A protein surface that mixes charged and nonpolar side chains poses a difficult chemical problem: a binder must cover the nonpolar groups without stranding charges away from water. The site studied here, spanning strands and helix of a bacterial polyketide cyclase/dehydrase, was such a surface. All structures and outcomes were computed predictions, and none was tested experimentally.

The target sequence was: MHHIESMIRIYAPCEKVWQVLTDFESYPNWNPFIKSISGELKLGRKLQVKILPPNEKEMSFSPTIIRTLAGREIRWSGKFLIKGLFDGEHYFELEQIDEHTTLFVQGEYFSGLLVGLMSGILEKTKMGFQHMNRALKKTCES

The starting binder, an antibody Fv numbered sequentially along each chain, was: VH: EVQLVESGGGLVQPGGSLRLSCAASGLTFRRYKISWVRQAPGKGLEWVSVFINPFLQKNADSVKGRFTISRDNSKNTLYLQMNSLRAEDTAVYYCARDDLLKPDVVWGQGTTVTVSS VL: DIQMTQSPSSLSASVGDRVTITCRASQSIDNSLNWYQQKPGKAPKLLIYANKYLQSGVPSRFSGSGSGTDFTLTISSLQPEDFAIYYCQEDLDLETLYTFGPGTKVDIK

Modelled complex:
């Protein structure tokens, strides 16, 4: 079991951060890590996601939404091979600190038999989260 | 009311060691980031070490390899172990608590470290 | 690695004067800029966070402006108790160390 997490303080109201985060059509315009994302933001729905980790090739996958709380959380789960070999659970969490400040957290739990063999991609994935966090902050604060 | 109390400062010879303590409340992964900030006599403020969570701590390049930050949850206390001390490490050392959820920084009163023969 | 500079390094002004202090970051830090006041023998005191929001208990004569790489602290009418050193500080990345500017000393004539 591996867990990676990143966080950033965004000086904008939670409602603004949520609006930018959930405007999937605009992701190619600002997001250096999630190059595209589409689908319905609804429990049980599959999304189509394309990511570009630093110094890696683009990767595509179709995770299933397992939790969504408006203004607070999006969580999805997917498998990259056979279930139990390499599985991922990704989350975005927002917490409004005050009327001008939001804490944005994103992370992922990795599990399965092959997780230890893929440590290099996990490190680059964390860097990708950090790049996205900074871009989200810049977008929300402009 | 949150209070930070630093202790452990004193006079030490070059090459010596000293352990600073910061008693603080509410240290959690998502809640608080605790740092050591120092100020040499007549100089500006420098962030030297930070504890963010058990898996993420950082030191400034100027003290990397010599200083180690750690936390004892049972005592709600943060430590700065300072080894191989140099004259340029002479400073007032402040403990600073940054509320990750609330942009509100609480500072201790400082503890003085003097590295001199 | 973010570098912070401040200008001027020191200034003298009279009570009632408008005082401005500038801070520049080596790269964009958006609005992640704080202003601190420090008096001799005391811990630093946060005045302004996120470039423009006053910390609780701070007089309204203090204000911040700017964004990105260029920031200004303004004291609209200098008071005798404002004799201090003022530091800008960035907090862009919560997962590492922050950076202080070198400070600006304000002396009252």
């Amino acid at each position: 079991m591996h867990h990676i997490e990143s966080m950033i303080r965004i000086y904008a109201p939670c409602e603004k951060v949520w609006q930018v985060l959930t405007d999937f059509e605009s992701y190619p315009n600002w997001n250096p890590f999630i190059k595209s994302i589409s689908g319905e933001l609804k429990l049980g729905r599959k999304l189509q996601v394309k990511i570009l980790p630093p110094n890696e090739k683009e990767m595509s996958f179709s995770p299933t939404i397992i939790r969504t709380l408006a203004g607070r959380e999006i969580r999805w789960s997917g498998k990259f091979l056979i279930k139990g070999l390499f599985d991922g659970e990704h989350y975005f969490e927002l917490e409004q600190i005050d009327e001008h400040t939001t804490l944005f957290v994103q992370g992922e739990y990795f599990s399965g038999l092959l997780v230890g063999l893929m440590s290099g991609i996990l490190e680059k994935t964390k860097m990708g989260f950090q790049h996205m966090n900074r871009a989200l902050k810049k977008t929300c604060e402009s | 009311e949150v209070q930070l109390v630093e202790s452990g400062g004193g006079l030490v010879q070059p090459g010596g060691s000293l352990r600073l303590s910061c008693a603080a409340s509410g240290l959690t992964f998502r809640r608080y980031k605790i740092s050591w900030v120092r100020q040499a006599p007549g100089k500006g403020l420098e962030w030297v070490s930070v504890f963010i969570n058990p898996f993420l701590q950082k030191n400034a390049d100027s003290v990397k390899g010599r200083f180690t930050i750690s936390r004892d949850n049972s005592k709600n206390t943060l430590y700065l172990q300072m080894n191989s001390l140099r004259a340029e490490d002479t400073a007032v050392y402040y403990c600073a608590r940054d509320d990750l959820l609330k942009p509100d920084v609480v500072w201790g009163q400082g503890t003085t470290v003097t590295v001199s023969s | 690695d973010i570098q912070m500079t401040q200008s001027p390094s020191s200034l003298s002004a009279s009570v009632g004067d408008r005082v401005t202090i500038t801070c520049r970051a080596s790269q964009s830090i958006d609005n992640s800029l704080n202003w601190y006041q420090q008096k001799p023998g005391k811990a630093p005191k946060l005045l302004i966070y996120a470039n423009k929001y006053l910390q609780s208990g701070v007089p309204s004569r203090f204000s911040g402006s700017g964004s990105g790489t260029d920031f200004t602290l303004t004291i609209s009418s200098l008071q005798p108790e404002d004799f201090a050193i003022y530091y800008c500080q960035e907090d862009l990345d919560l997962e590492t160390l922050y950076t202080f500017g070198p400070g600006t000393k304000v002396d009252i004539k």

The first design introduced light-chain D91T in CDR-L3. The starting binder had no reliable placement on the target, so the aspartate had no assignable contacts. The variant was predicted to engage the target less strongly than the start did. It also lacked a reliable placement, leaving the result unexplained.

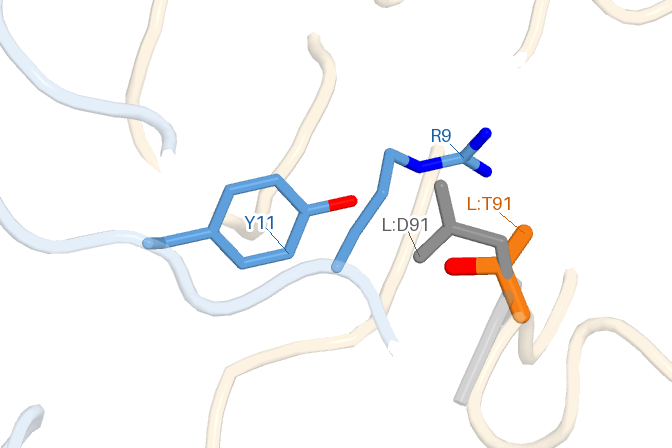
Light-chain D91T near target R9 and Y11, with the old side chain gray, the new one orange and target residues blue. These views use one predicted model apiece and draw its polar contacts as dashes; the text goes by what most predictions agree on, which may be fewer bonds.

Light-chain E95D shortened another CDR-L3 acid whose contacts were likewise undefined. Predicted binding strength grew greatly, and this design became the running best. The aspartate lay against target S6, formed a salt bridge with K126, and hydrogen-bonded to Q130 and the M7 backbone. The shorter side chain probably held its carboxylate where it could link strand and helix.

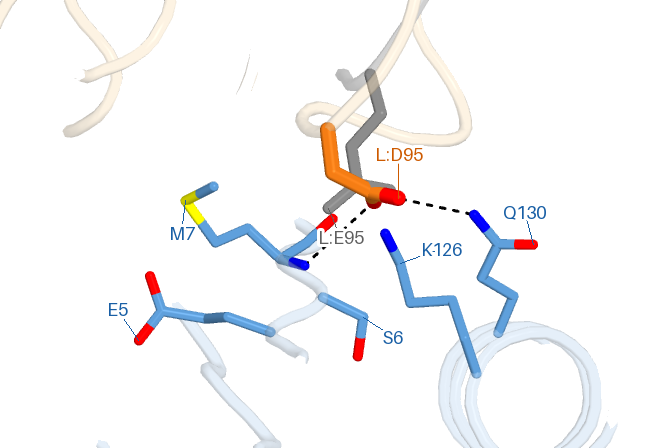
Light-chain E95D with target E5, S6, M7, K126 and Q130.

The next design combined light-chain A50W, at an alanine resting on target Y11, with light-chain D95Q, at that bridging aspartate. Our calculations indicated that the pair strongly disfavored complex formation. No dependable placement remained. Glutamine cannot form a salt bridge and tryptophan may have crowded Y11, so either could have been responsible.

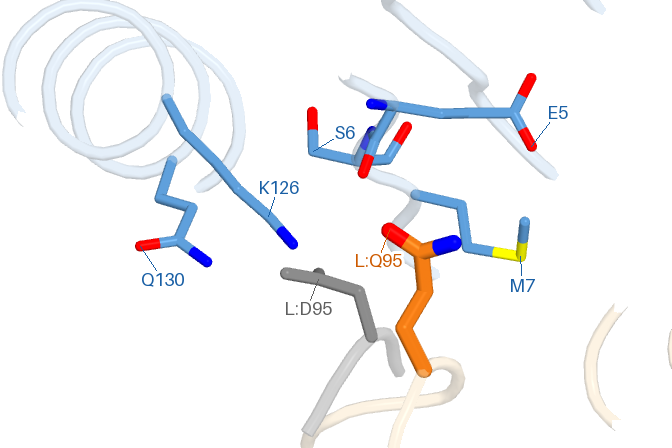
Light-chain D95Q with target S6, M7, K126 and Q130.

Light-chain I29V and L94W followed. The isoleucine grazed target K137, while the leucine lay across M7, I8 and R9 and shared a backbone hydrogen bond with M7. With both changes, the modelled complex was much less stable. Its geometry became uncertain, perhaps because an indole fitted poorly against the strand.

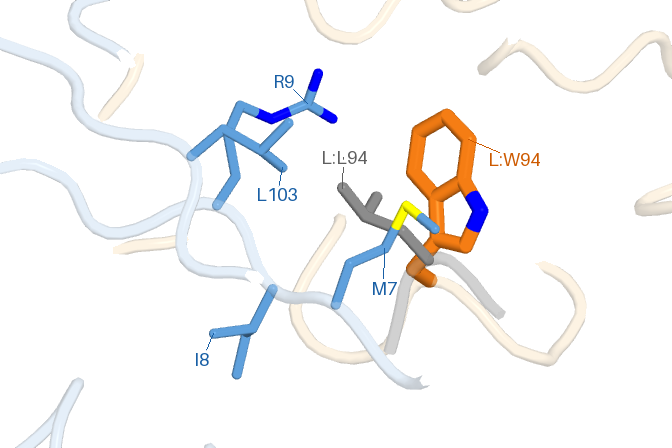
Light-chain L94W with target M7, I8, R9 and L103.

Heavy-chain K102R replaced a lysine that brushed target R9 and I97, and light-chain D93N replaced an aspartate salt-bridged to target R134. Under these changes, predicted binding was far worse. The binder could not be placed with confidence. Loss of the charge facing R134 was a plausible cause, though it was not isolated.

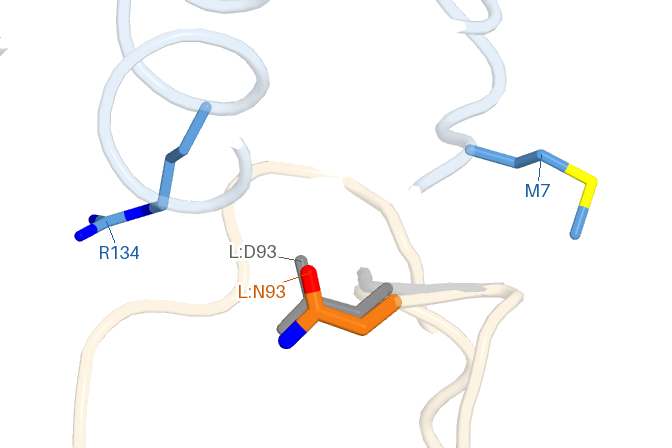
Light-chain D93N with target M7 and R134.

Heavy-chain D99E altered a residue with a backbone hydrogen bond to target R9, and was paired with light-chain L94M, at the leucine covering the strand. This variant was predicted to engage the target much less strongly than the running best did. No clear arrangement emerged. Both changes conserved chemical class, suggesting that shape mattered at one or both positions.

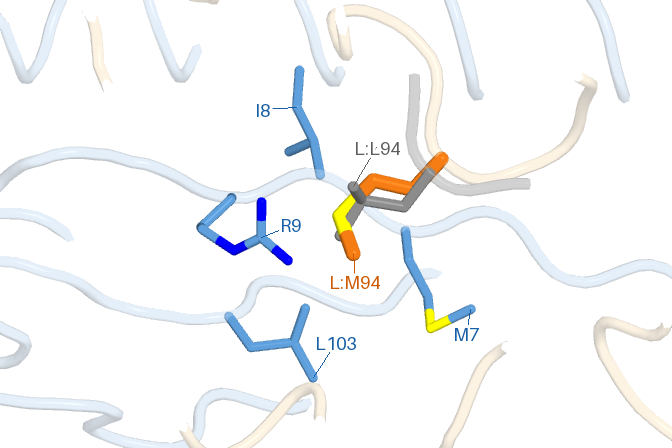
Light-chain L94M with target M7, I8, R9 and L103.

Heavy-chain R31Y, at a residue without a steady target contact, came with light-chain L92T, at a leucine lying against target R134 and K137. Computed binding strength shrank. Threonine reached only R134, the tyrosine found no partner, and heavy-chain L101 lost target I97. The smaller threonine may have covered the hydrocarbon stems of the basic residues less well.

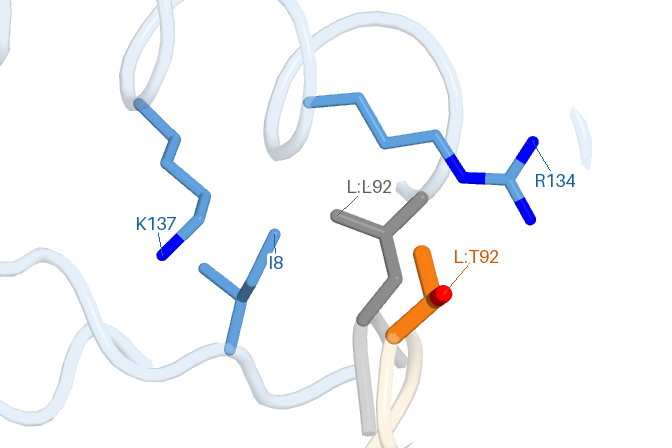
Light-chain L92T with target I8, R134 and K137.

Heavy-chain L101Y replaced a leucine touching target I97 and L103, while light-chain L94I rearranged the side chain over target M7, I8 and R9. Our calculations indicated that these changes strongly disfavored association. The placement was again unreliable. Either the larger ring or branching next to the backbone could have disturbed the fit.

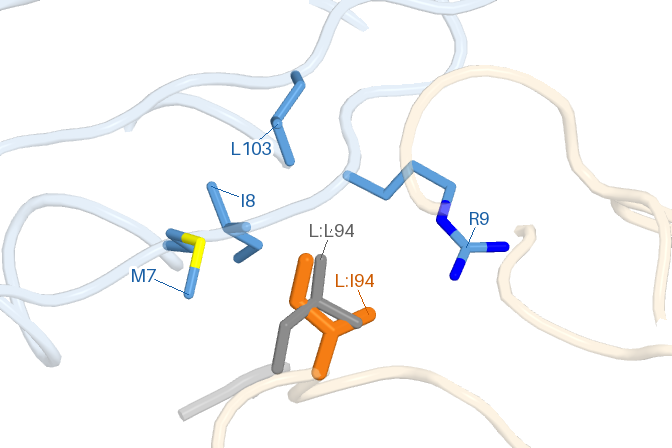
Light-chain L94I with target M7, I8, R9 and L103.

Heavy-chain Q57E and light-chain Q27W replaced two glutamines, the first without a steady contact and the second just reaching target R134. The resulting complex was predicted to be more stable, and this design became the running best. Neither new residue held a contact, although heavy-chain F55 gained target H3 and heavy-chain L101 left target I97. The contacts offered no clear explanation.

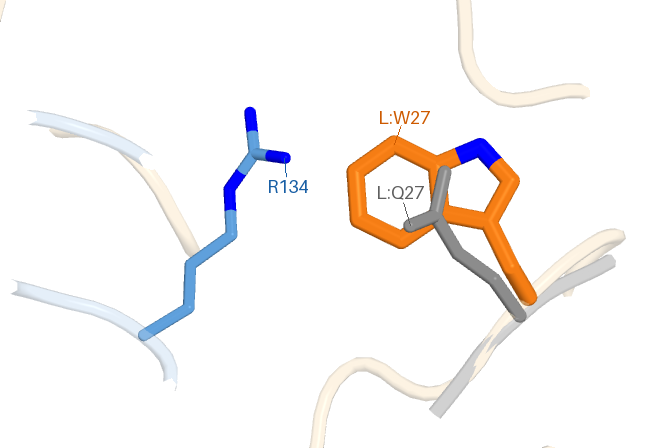
Light-chain Q27W with target R134.

Heavy-chain L100I changed a leucine that touched target M7 and made a backbone hydrogen bond to R9; light-chain D93L changed the partner of target R134. Modelled binding was far worse. The isoleucine kept both interactions and added target L103, though heavy-chain L101 lost its contact with target E95. The new leucine lay against target Q130 and R134 without a salt bridge, suggesting that nonpolar contact was a poor substitute for charge.

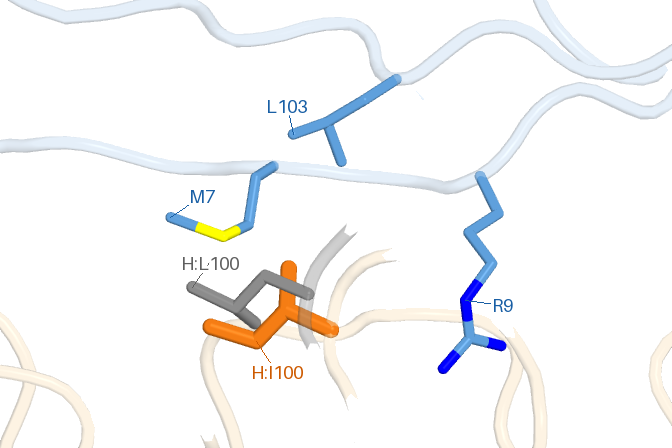
Heavy-chain L100I with target M7, R9 and L103.

Heavy-chain L101K, at the leucine now resting on target E95, was combined with light-chain L94V, at the leucine spanning target M7 to R9. The variant was expected to bind much less strongly than the running best. The lysine touched target I97 and formed no salt bridge. Valine kept the packing but lost the backbone hydrogen bond, and light-chain D95 lost target K126, hinting that CDR-L3 had shifted.

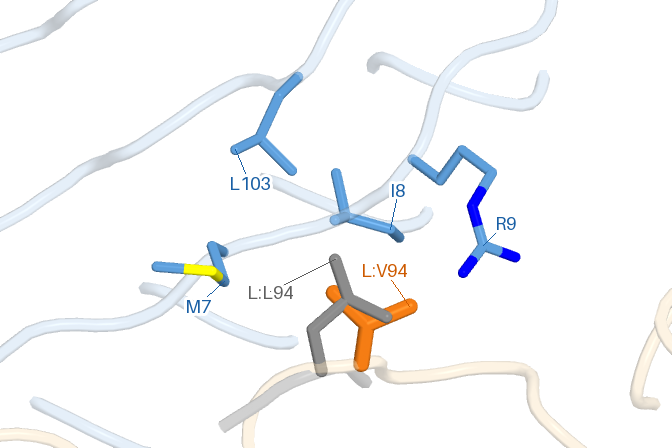
Light-chain L94V with target M7, I8, R9 and L103.

Heavy-chain F55G removed the ring lying on target H3, and light-chain D95E lengthened the acid linking strand and helix. Predicted binding strength fell sharply. Glycine made no steady contact, and glutamate kept target S6, M7 and K126 but lost Q130. Heavy-chain R31 gained target M7 and salt bridges to E5 and E93. However, heavy-chain I52 left target M7, and the backbone hydrogen bonds of heavy-chain D99 and light-chain L94 disappeared. The new ion pairs apparently did not compensate for a poorer fit along the strand.

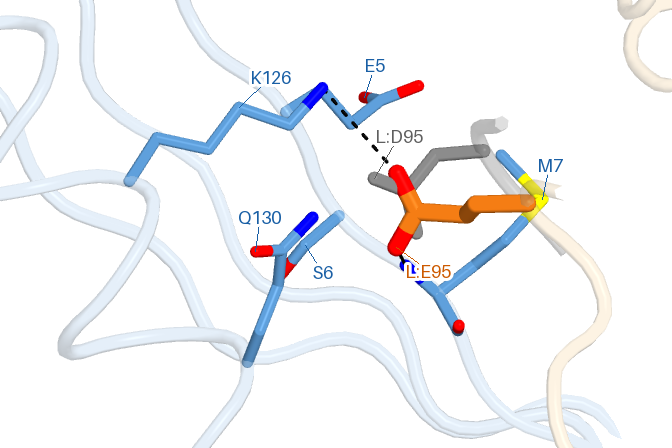
Light-chain D95E with target S6, M7, K126 and Q130.

Heavy-chain I52L, at an isoleucine touching target M7, was then paired with light-chain L94V, beside the same methionine. Our calculations indicated that the combination strongly disfavored complex formation. The new leucine lost M7, whereas valine retained both packing and backbone bond. Light-chain Y53 gained target H100, but light-chain D95 lost target K126 and Q130. Both valine designs thus lacked the K126 salt bridge, suggesting that light-chain L94 helped position its neighbor.

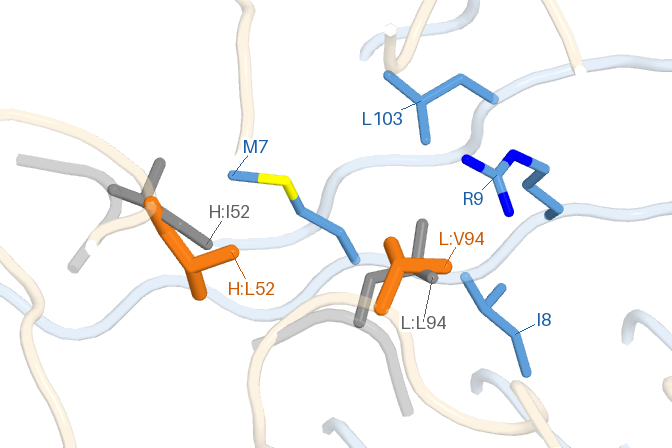
Light-chain L94V and heavy-chain I52L with target M7, I8, R9 and L103.

Heavy-chain F29S, at a residue with no steady target contact, accompanied light-chain D30G, at an aspartate touching target K138 and lying near E141. The complex was computed to be more stable, making this design the running best. Serine made no steady contact, and glycine only grazed target K137 and E141. Light-chain N31 gained target Y11, and light-chain L92 gained target I8. Relief of repulsion between two carboxylates was a reasonable explanation, although the changes were not separated.

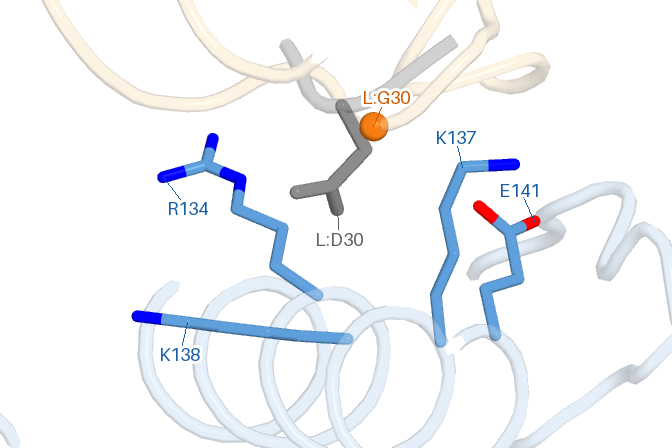
Light-chain D30G with target R134, K137, K138 and E141.

Heavy-chain R31F and light-chain L54R both replaced residues with no persistent hold on the target. Under these changes, predicted binding was worse. Neither new side chain found a partner, while heavy-chain L56 lost target E5 and heavy-chain D98 lost its salt bridge to target R9. The effect was presumably indirect.

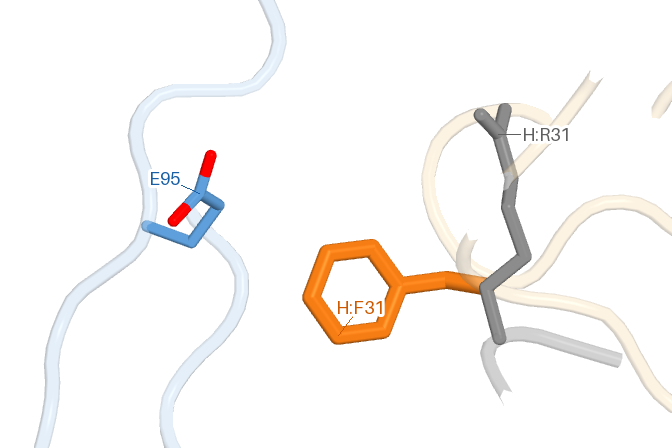
Heavy-chain R31F with target E95.

Light-chain L54R was also combined with light-chain Q55E, another position without steady contacts. This variant was predicted to engage the target about as strongly as the running best did, and was not carried forward. Both residues remained unengaged. This pointed toward heavy-chain R31F as the cause of the preceding loss, unless the glutamate had offset a cost of the arginine.

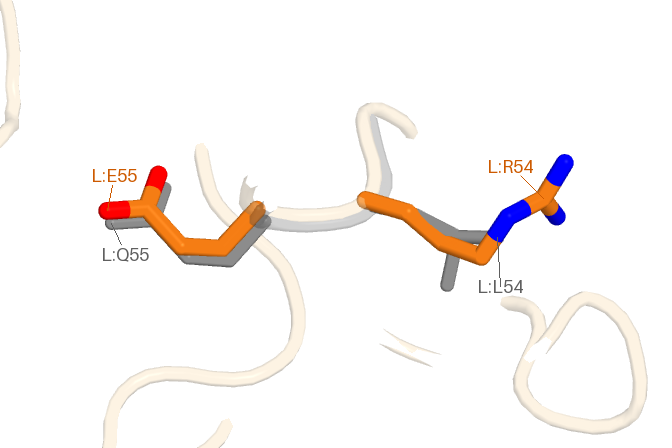
Light-chain L54R and Q55E, with no target residue close enough to be drawn.

The best design overall carried light-chain E95D, Q27W and D30G with heavy-chain Q57E and F29S. It had a confidently modelled interface and was predicted to bind far better than the start.

Its sequence was: VH: EVQLVESGGGLVQPGGSLRLSCAASGLTSRRYKISWVRQAPGKGLEWVSVFINPFLEKNADSVKGRFTISRDNSKNTLYLQMNSLRAEDTAVYYCARDDLLKPDVVWGQGTTVTVSS VL: DIQMTQSPSSLSASVGDRVTITCRASWSIGNSLNWYQQKPGKAPKLLIYANKYLQSGVPSRFSGSGSGTDFTLTISSLQPEDFAIYYCQEDLDLDTLYTFGPGTKVDIK

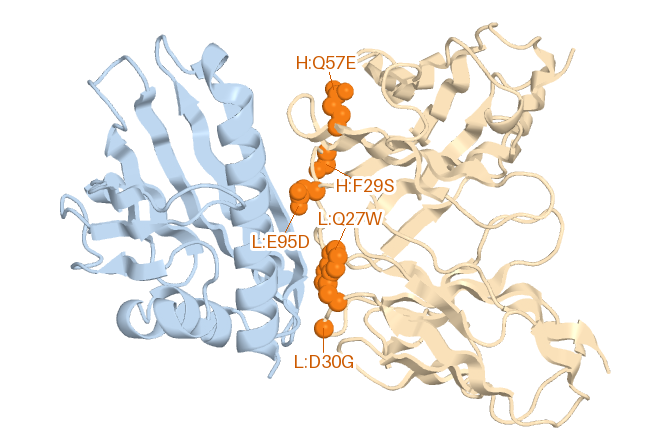
The final complex, with the target pale blue, the binder pale orange and side chains differing from the start as orange spheres.

The predictions favored an interface centered on CDR-L3. The clearest preference was for aspartate at light-chain 95, a short acid reaching target K126, Q130 and the M7 backbone. Acids at light-chain 93 and 91 paired with target R134 and R9, respectively, and heavy-chain D98 also paired with R9. Leucine suited light-chain 94, along the target strand, and light-chain 92, against target I8, R134 and K137. Heavy-chain I52 and L100 covered target M7, F55 covered H3, and D99 supplied a backbone hydrogen bond to R9, while the small light-chain A50 rested on target Y11.

The predictions argued against removing the CDR-L3 acids, lengthening light-chain D95, reshaping light-chain L94, placing an aromatic residue at heavy-chain 31, or leaving a carboxylate near target E141. Apart from the preferences at light-chain 91 and 95, these rested on paired changes and remained inferences.